# A minibinder for an Actinomycetota transcriptional repressor

The starting design is a 68-residue minibinder that meets its target, a transcriptional repressor from Actinomycetota, with two helices.

Target sequence: MGEDLHRAVADRLDLDGQRYTSGRRTLVETLVGATRPLTAAEVVTESDLSQSSAYRNLSVLEGAGVVHRVSGTDEFARFELAEDLTDHHHHHLICESCGVVRDFTVPDALEESVDALASQVARSAGFEVRDHRLDLFGHCADCRSATQV

Starting design: QFFDFKEYEGLSRNELEKSYEKNYFKMIDYFKEKYKKAGDKDKPKVKQEKEDFLDEFDEKYEEIMKKQ

On the binder's helix 1, Y20, Y24 and I28 lie along a target helix bearing Q51, Y55, R56 and S59. Binder K18 and D29 meet target strand residues F76 and R69, respectively, while E21 and F25 span the helix and strands. From helix 2, binder E51, D55 and D58 form salt bridges with target R56.

All structures here are models, and their effects on binding are computed rather than measured. Each step edits the binder and is compared with the current lead, initially the starting design.

## Where helix 1 meets target Y55 and F76

Step 1, E21Y+F25I, is worth a look because it is predicted to impair binding severely. In the current lead, binder E21 rests against target Y55 and F76 and hydrogen-bonds to the A77 backbone, while binder F25 touches target Y55, R69 and F79. The edits remove a carboxylate and shrink a broad hydrophobic surface. The variant cannot be placed reliably, so its contacts are unknown.

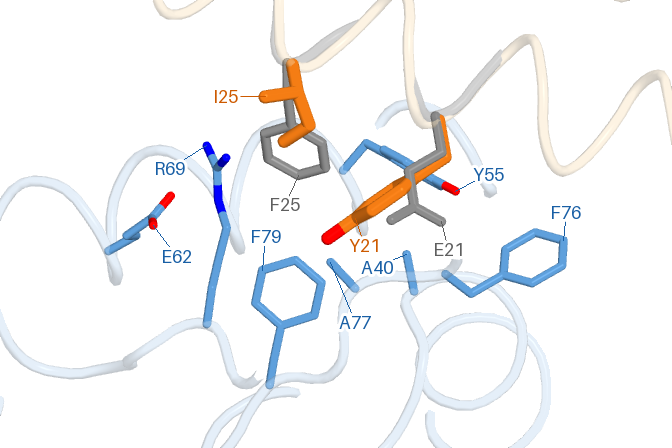
E21Y+F25I is overlaid on the earlier pose near target Y55, R69, F76 and F79, with old side chains gray, new ones orange and target residues blue. Only one of the repeated predictions is pictured each time, with dashes for its possible hydrogen bonds; the description keeps to bonds found in a majority of the models.

In step 2 the binder carries K18H+E21W and falls far short of the current lead in predicted binding. Binder K18 normally leans on target F76, and histidine has less reach. Tryptophan may be too bulky for position 21, though no dependable pose confirms this.

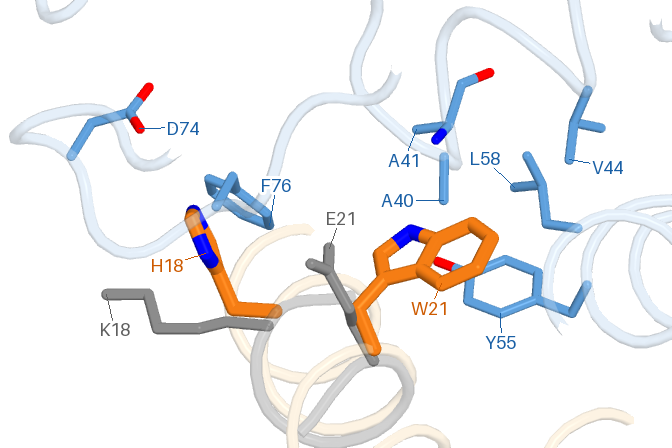
K18H+E21W is overlaid on the earlier pose near target Y55, D74 and F76.

## Around target R56 and its neighbors

In step 3, E17L+L54Y is expected to weaken binding. Binder E17 only grazes target A41 and F76, whereas binder L54 lies against target R56 and hydrogen-bonds to it through its own backbone. A tyrosine could crowd that arginine, but the placement is uncertain and neither edit is isolated.

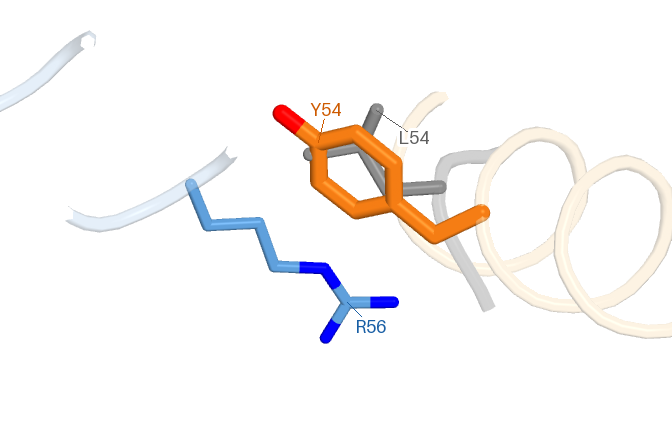
L54Y is shown beside target R56.

Step 4, N14E+F25Y, merits attention for a predicted loss of binding. Binder N14 has no lasting contact to give up. At position 25, the added hydroxyl may lack a partner among target Y55, R69 and F79, though the pose is too uncertain to tell.

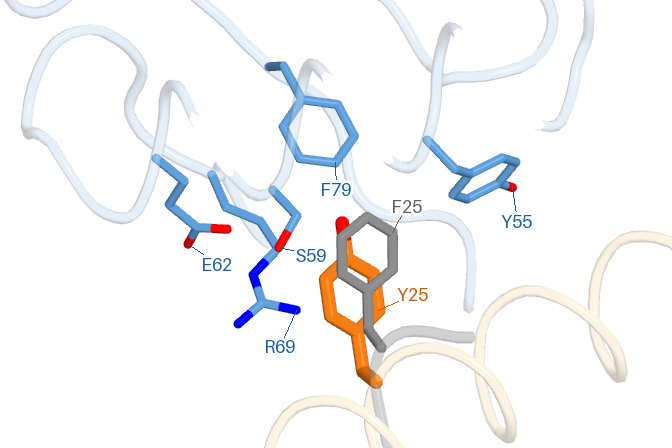
F25Y is shown among target Y55, R69 and F79.

Step 5 gives the binder K18L+Y24V, and it trails the current lead in modelled binding. Binder Y24 covers target Y55 and R56 and hydrogen-bonds to the R56 backbone. Valine is probably too short to cover both, and leucine removes the charge beside target F76. No clear pose emerges.

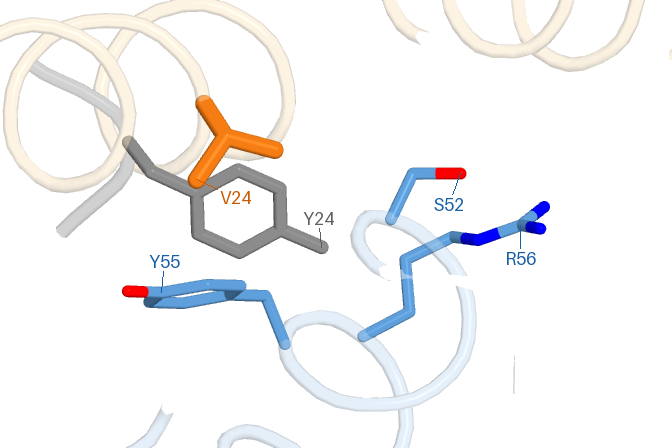
Y24V is shown near target S52, Y55 and R56.

In step 6, Y20L+D29E is expected to reduce binding. Binder Y20 lays its ring against target Q51 and Y55, and binder D29 pairs with target R69. Leucine gives up the flat ring, while glutamate keeps the charge but extends it by one carbon. The variant's contacts remain unresolved.

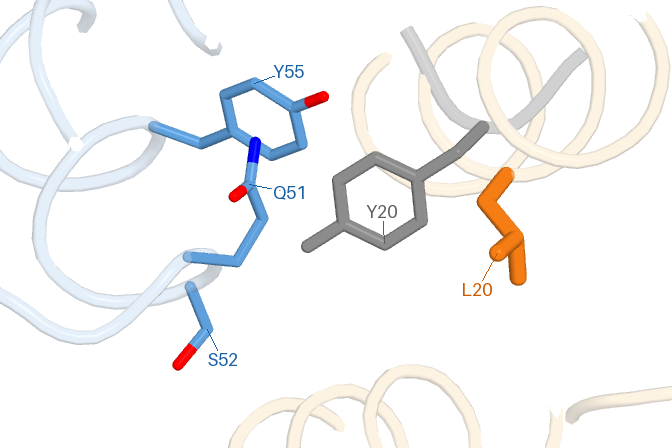
Y20L is shown near target Q51, S52 and Y55.

Step 7, E21I+L54Y, is notable for a steep predicted drop in binding. Isoleucine cannot replace binder E21's hydrogen bond to the target A77 backbone, and the tyrosine again sits at the position facing target R56. With no trustworthy pose, the loss cannot be divided between them.

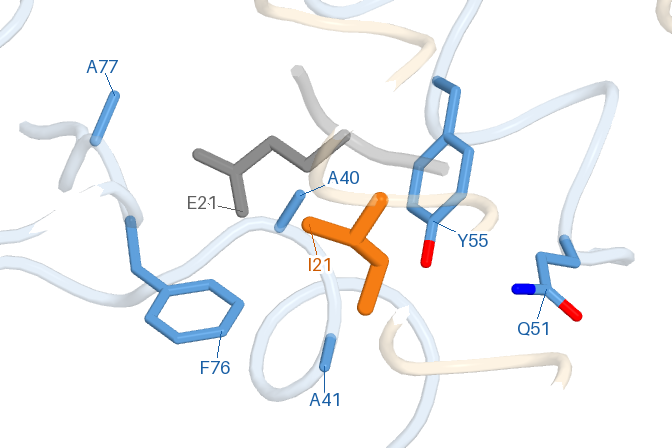
E21I is shown near target Y55, F76 and A77.

## Helix 1 along the target helix and strands

The step 8 binder, with Y20F+Y24L, is predicted to bind less well than the current lead. Both tyrosines rest on target Y55. Position 20 keeps its ring without the hydroxyl, and position 24 loses its ring altogether. Reduced coverage of the target helix is plausible, but no firm pose shows it.

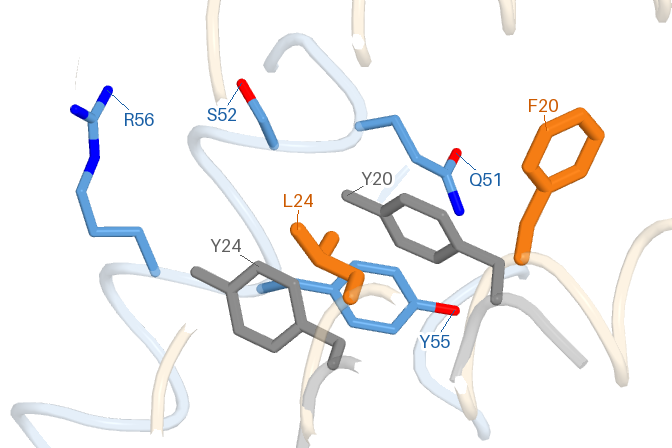
Y20F+Y24L is shown along target Q51, Y55 and R56.

In step 9, Y24V+F25Y is expected to weaken binding. These adjacent binder positions both touch target Y55, and each edit has already appeared in a losing pair. Combining them again leaves the binder without a settled placement.

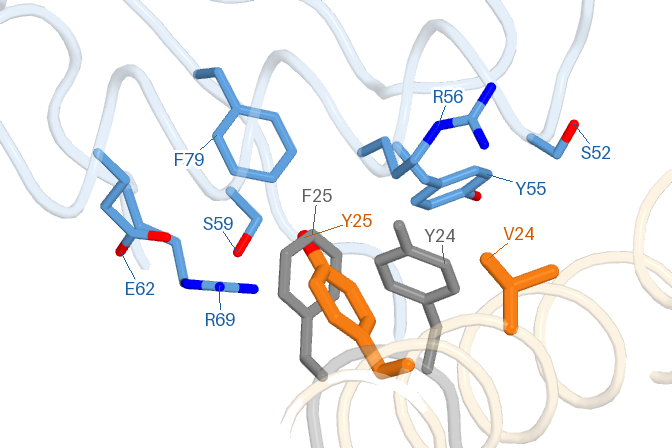
Y24V+F25Y is shown near target Y55, R56, R69 and F79.

Step 10, Y20K+F25Y, deserves a look because it lowers predicted binding. A flexible, charged lysine replaces the binder ring that lies on target Q51 and Y55, and position 25 again gains a hydroxyl. Lysine seems a poor substitute for a flat surface, although the new contacts cannot be established.

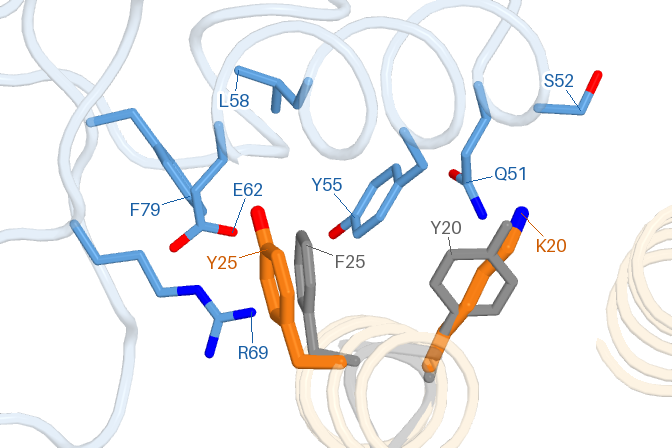
Y20K+F25Y is overlaid on the earlier pose near target Q51, Y55, R69 and F79.

With K18Y+F25L in step 11, the binder underperforms the current lead in computed binding. A ring replaces the lysine beside target F76, while the ring facing target Y55, R69 and F79 becomes a smaller leucine. That may leave the site underfilled, though the pose is unreliable.

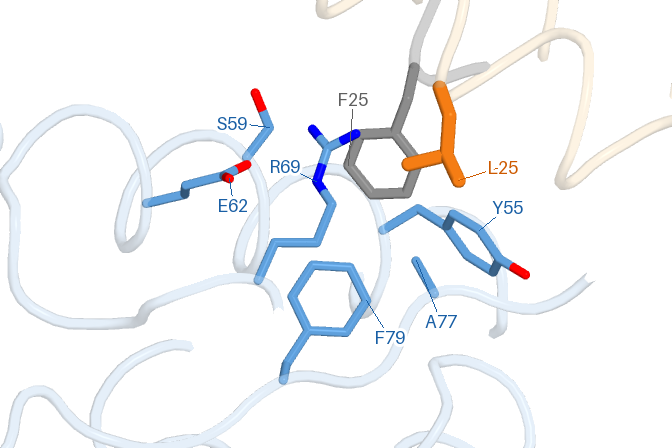
F25L is shown among target Y55, R69 and F79.

In step 12, K18R+E21V is expected to diminish binding. Arginine preserves the positive charge near target F76, but valine cannot hydrogen-bond to the target A77 backbone. The pose is again undetermined. Every replacement of binder E21 has lost ground, suggesting that its carboxylate matters, although each came with another edit.

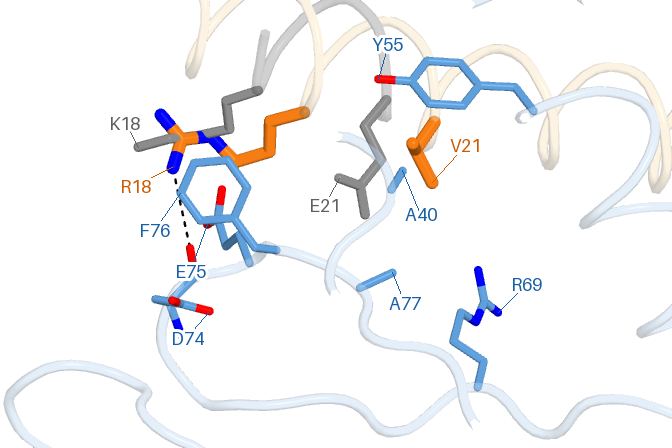
K18R+E21V is shown near target Y55, E75, F76 and A77.

## The patch at target S59, E62 and R69

Step 13, F25W+K32R, is worth examining because it improves predicted binding. Binder W25 keeps the phenylalanine's contacts with target Y55, R69 and F79 and extends to L58 and S59. Where binder K32 had no stable contact, R32 forms a salt bridge with target E62 and a hydrogen bond to the S59 backbone, despite sitting near the like charge of target R69.

Binder E21 also gains a hydrogen bond to target Y55, and binder Y24 one to that residue's backbone, while binder L54 stops packing against target R56. The broader ring and the new charge pair could both contribute. Both edits enter the current lead.

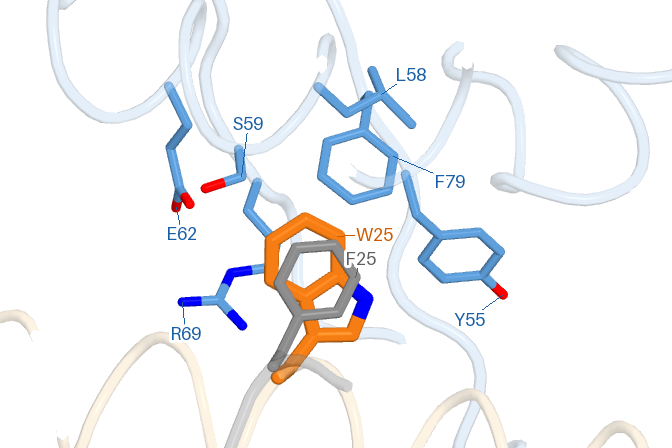
F25W is shown among target Y55, L58, S59, R69 and F79.

The step 14 binder carries Y24D+W25Y and lags far behind the current lead in predicted binding. Aspartate removes the ring covering target Y55 and R56, and tyrosine offers less surface than the tryptophan beside it. Any attraction between aspartate and target R56 apparently fails to compensate, and no convincing pose results.

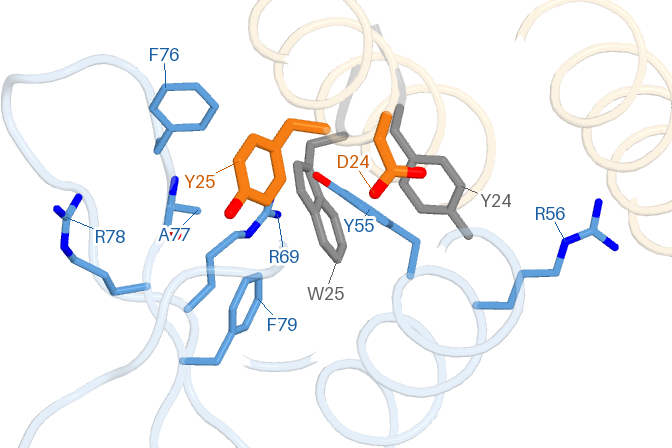
Y24D+W25Y is overlaid on the earlier pose near target Y55, R56, R69 and F79.

In step 15, Y20A+D29E is expected to weaken binding. Binder A20 loses the tyrosine's hold on target Q51 and Y55, and E29 does not maintain the salt bridge to target R69. Binder Y24 now touches target Q51 and S52, but gives up its packing on R56 and its hydrogen bonds to the target backbone. A new salt bridge between binder K22 and target E75 seems insufficient to offset this.

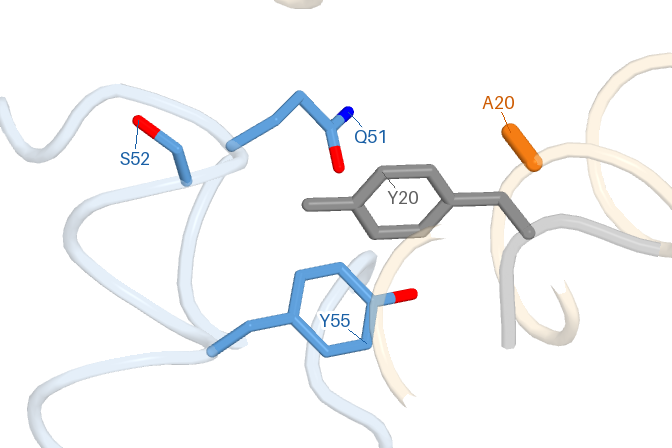
Y20A is shown near target Q51, S52 and Y55.

## Both ends of the target helix

Step 16, Y24I+Y61F, is instructive for its predicted decline in binding. Binder I24 still touches target Y55 but loses R56 and the backbone hydrogen bonds. On helix 2, binder Y61 only brushed target Q51, and F61 makes no consistent contact. Binder R32 gains a hydrogen bond to target S59 and binder L54 regains its packing on target R56, but these apparently do not make up for the missing ring.

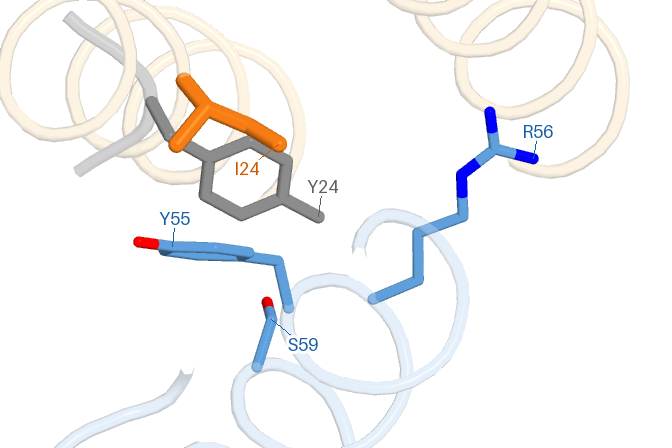
Y24I is shown beside target Y55, R56 and S59.

Carrying D29E+R32Y in step 17, the binder is predicted to bind far less well than the current lead. Neither new side chain holds a contact. The salt bridges to target R69 and E62 disappear, as does the hydrogen bond to the S59 backbone, and binder W25 slips off target L58. This end of helix 1 probably loses its anchoring.

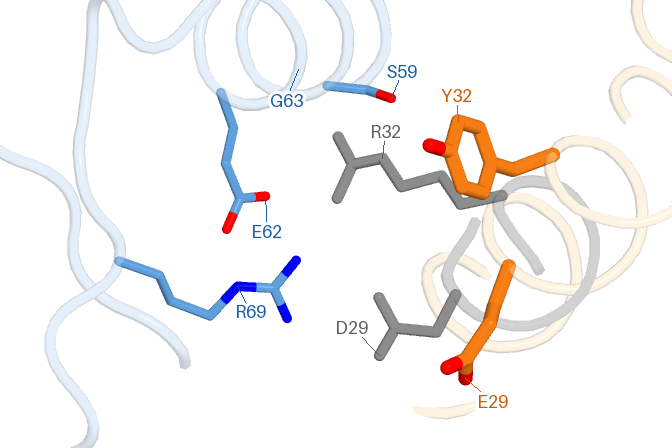
D29E+R32Y is shown near target S59, E62 and R69.

## From target F76 across to R69

In step 18, N14Y+D29Y is expected to strengthen binding. Binder Y14 reaches target F76, where asparagine made no regular contact. Binder Y29 trades the salt bridge with target R69 for packing and a hydrogen bond, a chemistry that suits arginine's flat, polar head.

Binder W25 picks up target E62 but leaves Y55 and L58, and binder Y24 loses its hydrogen bond to the Y55 backbone. The added aromatic contacts seem to outweigh these losses, though their shares are unknown. Both edits are carried forward.

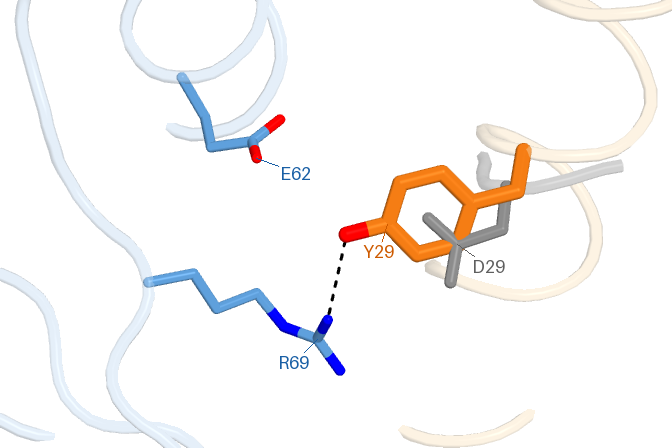
D29Y is shown near target E62 and R69.

Step 19, E17L+Y24F, is worth a look because it raises predicted binding. By now binder E17 rests on target F76, and L17 keeps that contact with a nonpolar side chain better suited to the ring. Binder F24 gives up the hydrogen bond to the target R56 backbone, but still covers Y55 and R56 and adds S59. Binder Y61 also settles against target Q51.

Since smaller, non-aromatic residues at position 24 all came with losses, the ring probably matters more than the hydroxyl. E17L also appeared in step 3's losing pair, so its own effect is unsettled. Both edits are kept.

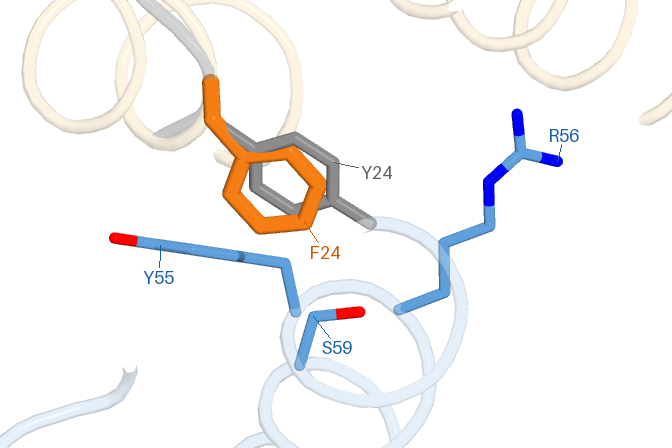
Y24F is shown beside target Y55, R56 and S59.

## The whole interface

The best design overall carries N14Y+E17L+Y24F+F25W+D29Y+K32R. It is predicted to bind far better than the starting design, and its interface is modelled with confidence.

Final design: QFFDFKEYEGLSRYELLKSYEKNFWKMIYYFREKYKKAGDKDKPKVKQEKEDFLDEFDEKYEEIMKKQ

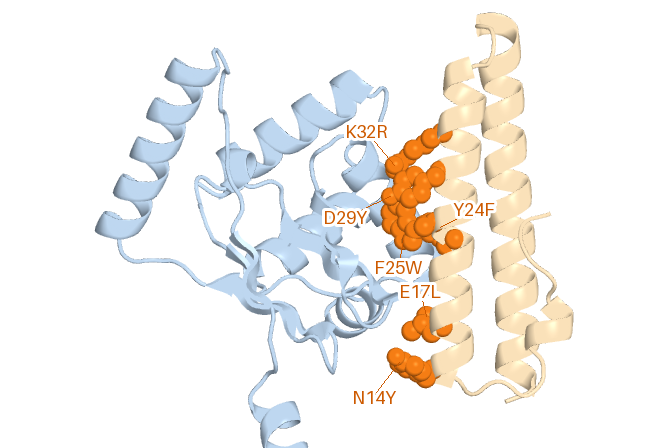
The final complex shows the target in pale blue and the binder in pale orange, with side chains that differ from the start as orange spheres.

The predictions favor a broad aromatic face on the binder's helix 1. That means tyrosine at position 20 against target Q51 and Y55, phenylalanine at 24 over Y55, R56 and S59, and tryptophan at 25 against S59, E62, R69 and F79. Binder I28 adds packing on target S59, while binder Y14 and L17 give target F76 nonpolar company.

Specific polar partners complete the favored interface. Binder E21 hydrogen-bonds to target Y55 and the A77 backbone, binder K18 and R32 pair with target E75 and E62, respectively, and binder Y29 both packs against and hydrogen-bonds to target R69. On helix 2, binder D55 and D58 balance the charge of target R56, which also bonds to the backbone of binder L54.

Because edits came in pairs, the cautions for single positions are inferences. The predictions disfavor replacing binder K18, Y20 or E21, removing the ring at 24, or using anything smaller than tryptophan at 25. They also argue against glutamate at 29 and tyrosine at 32 or 54.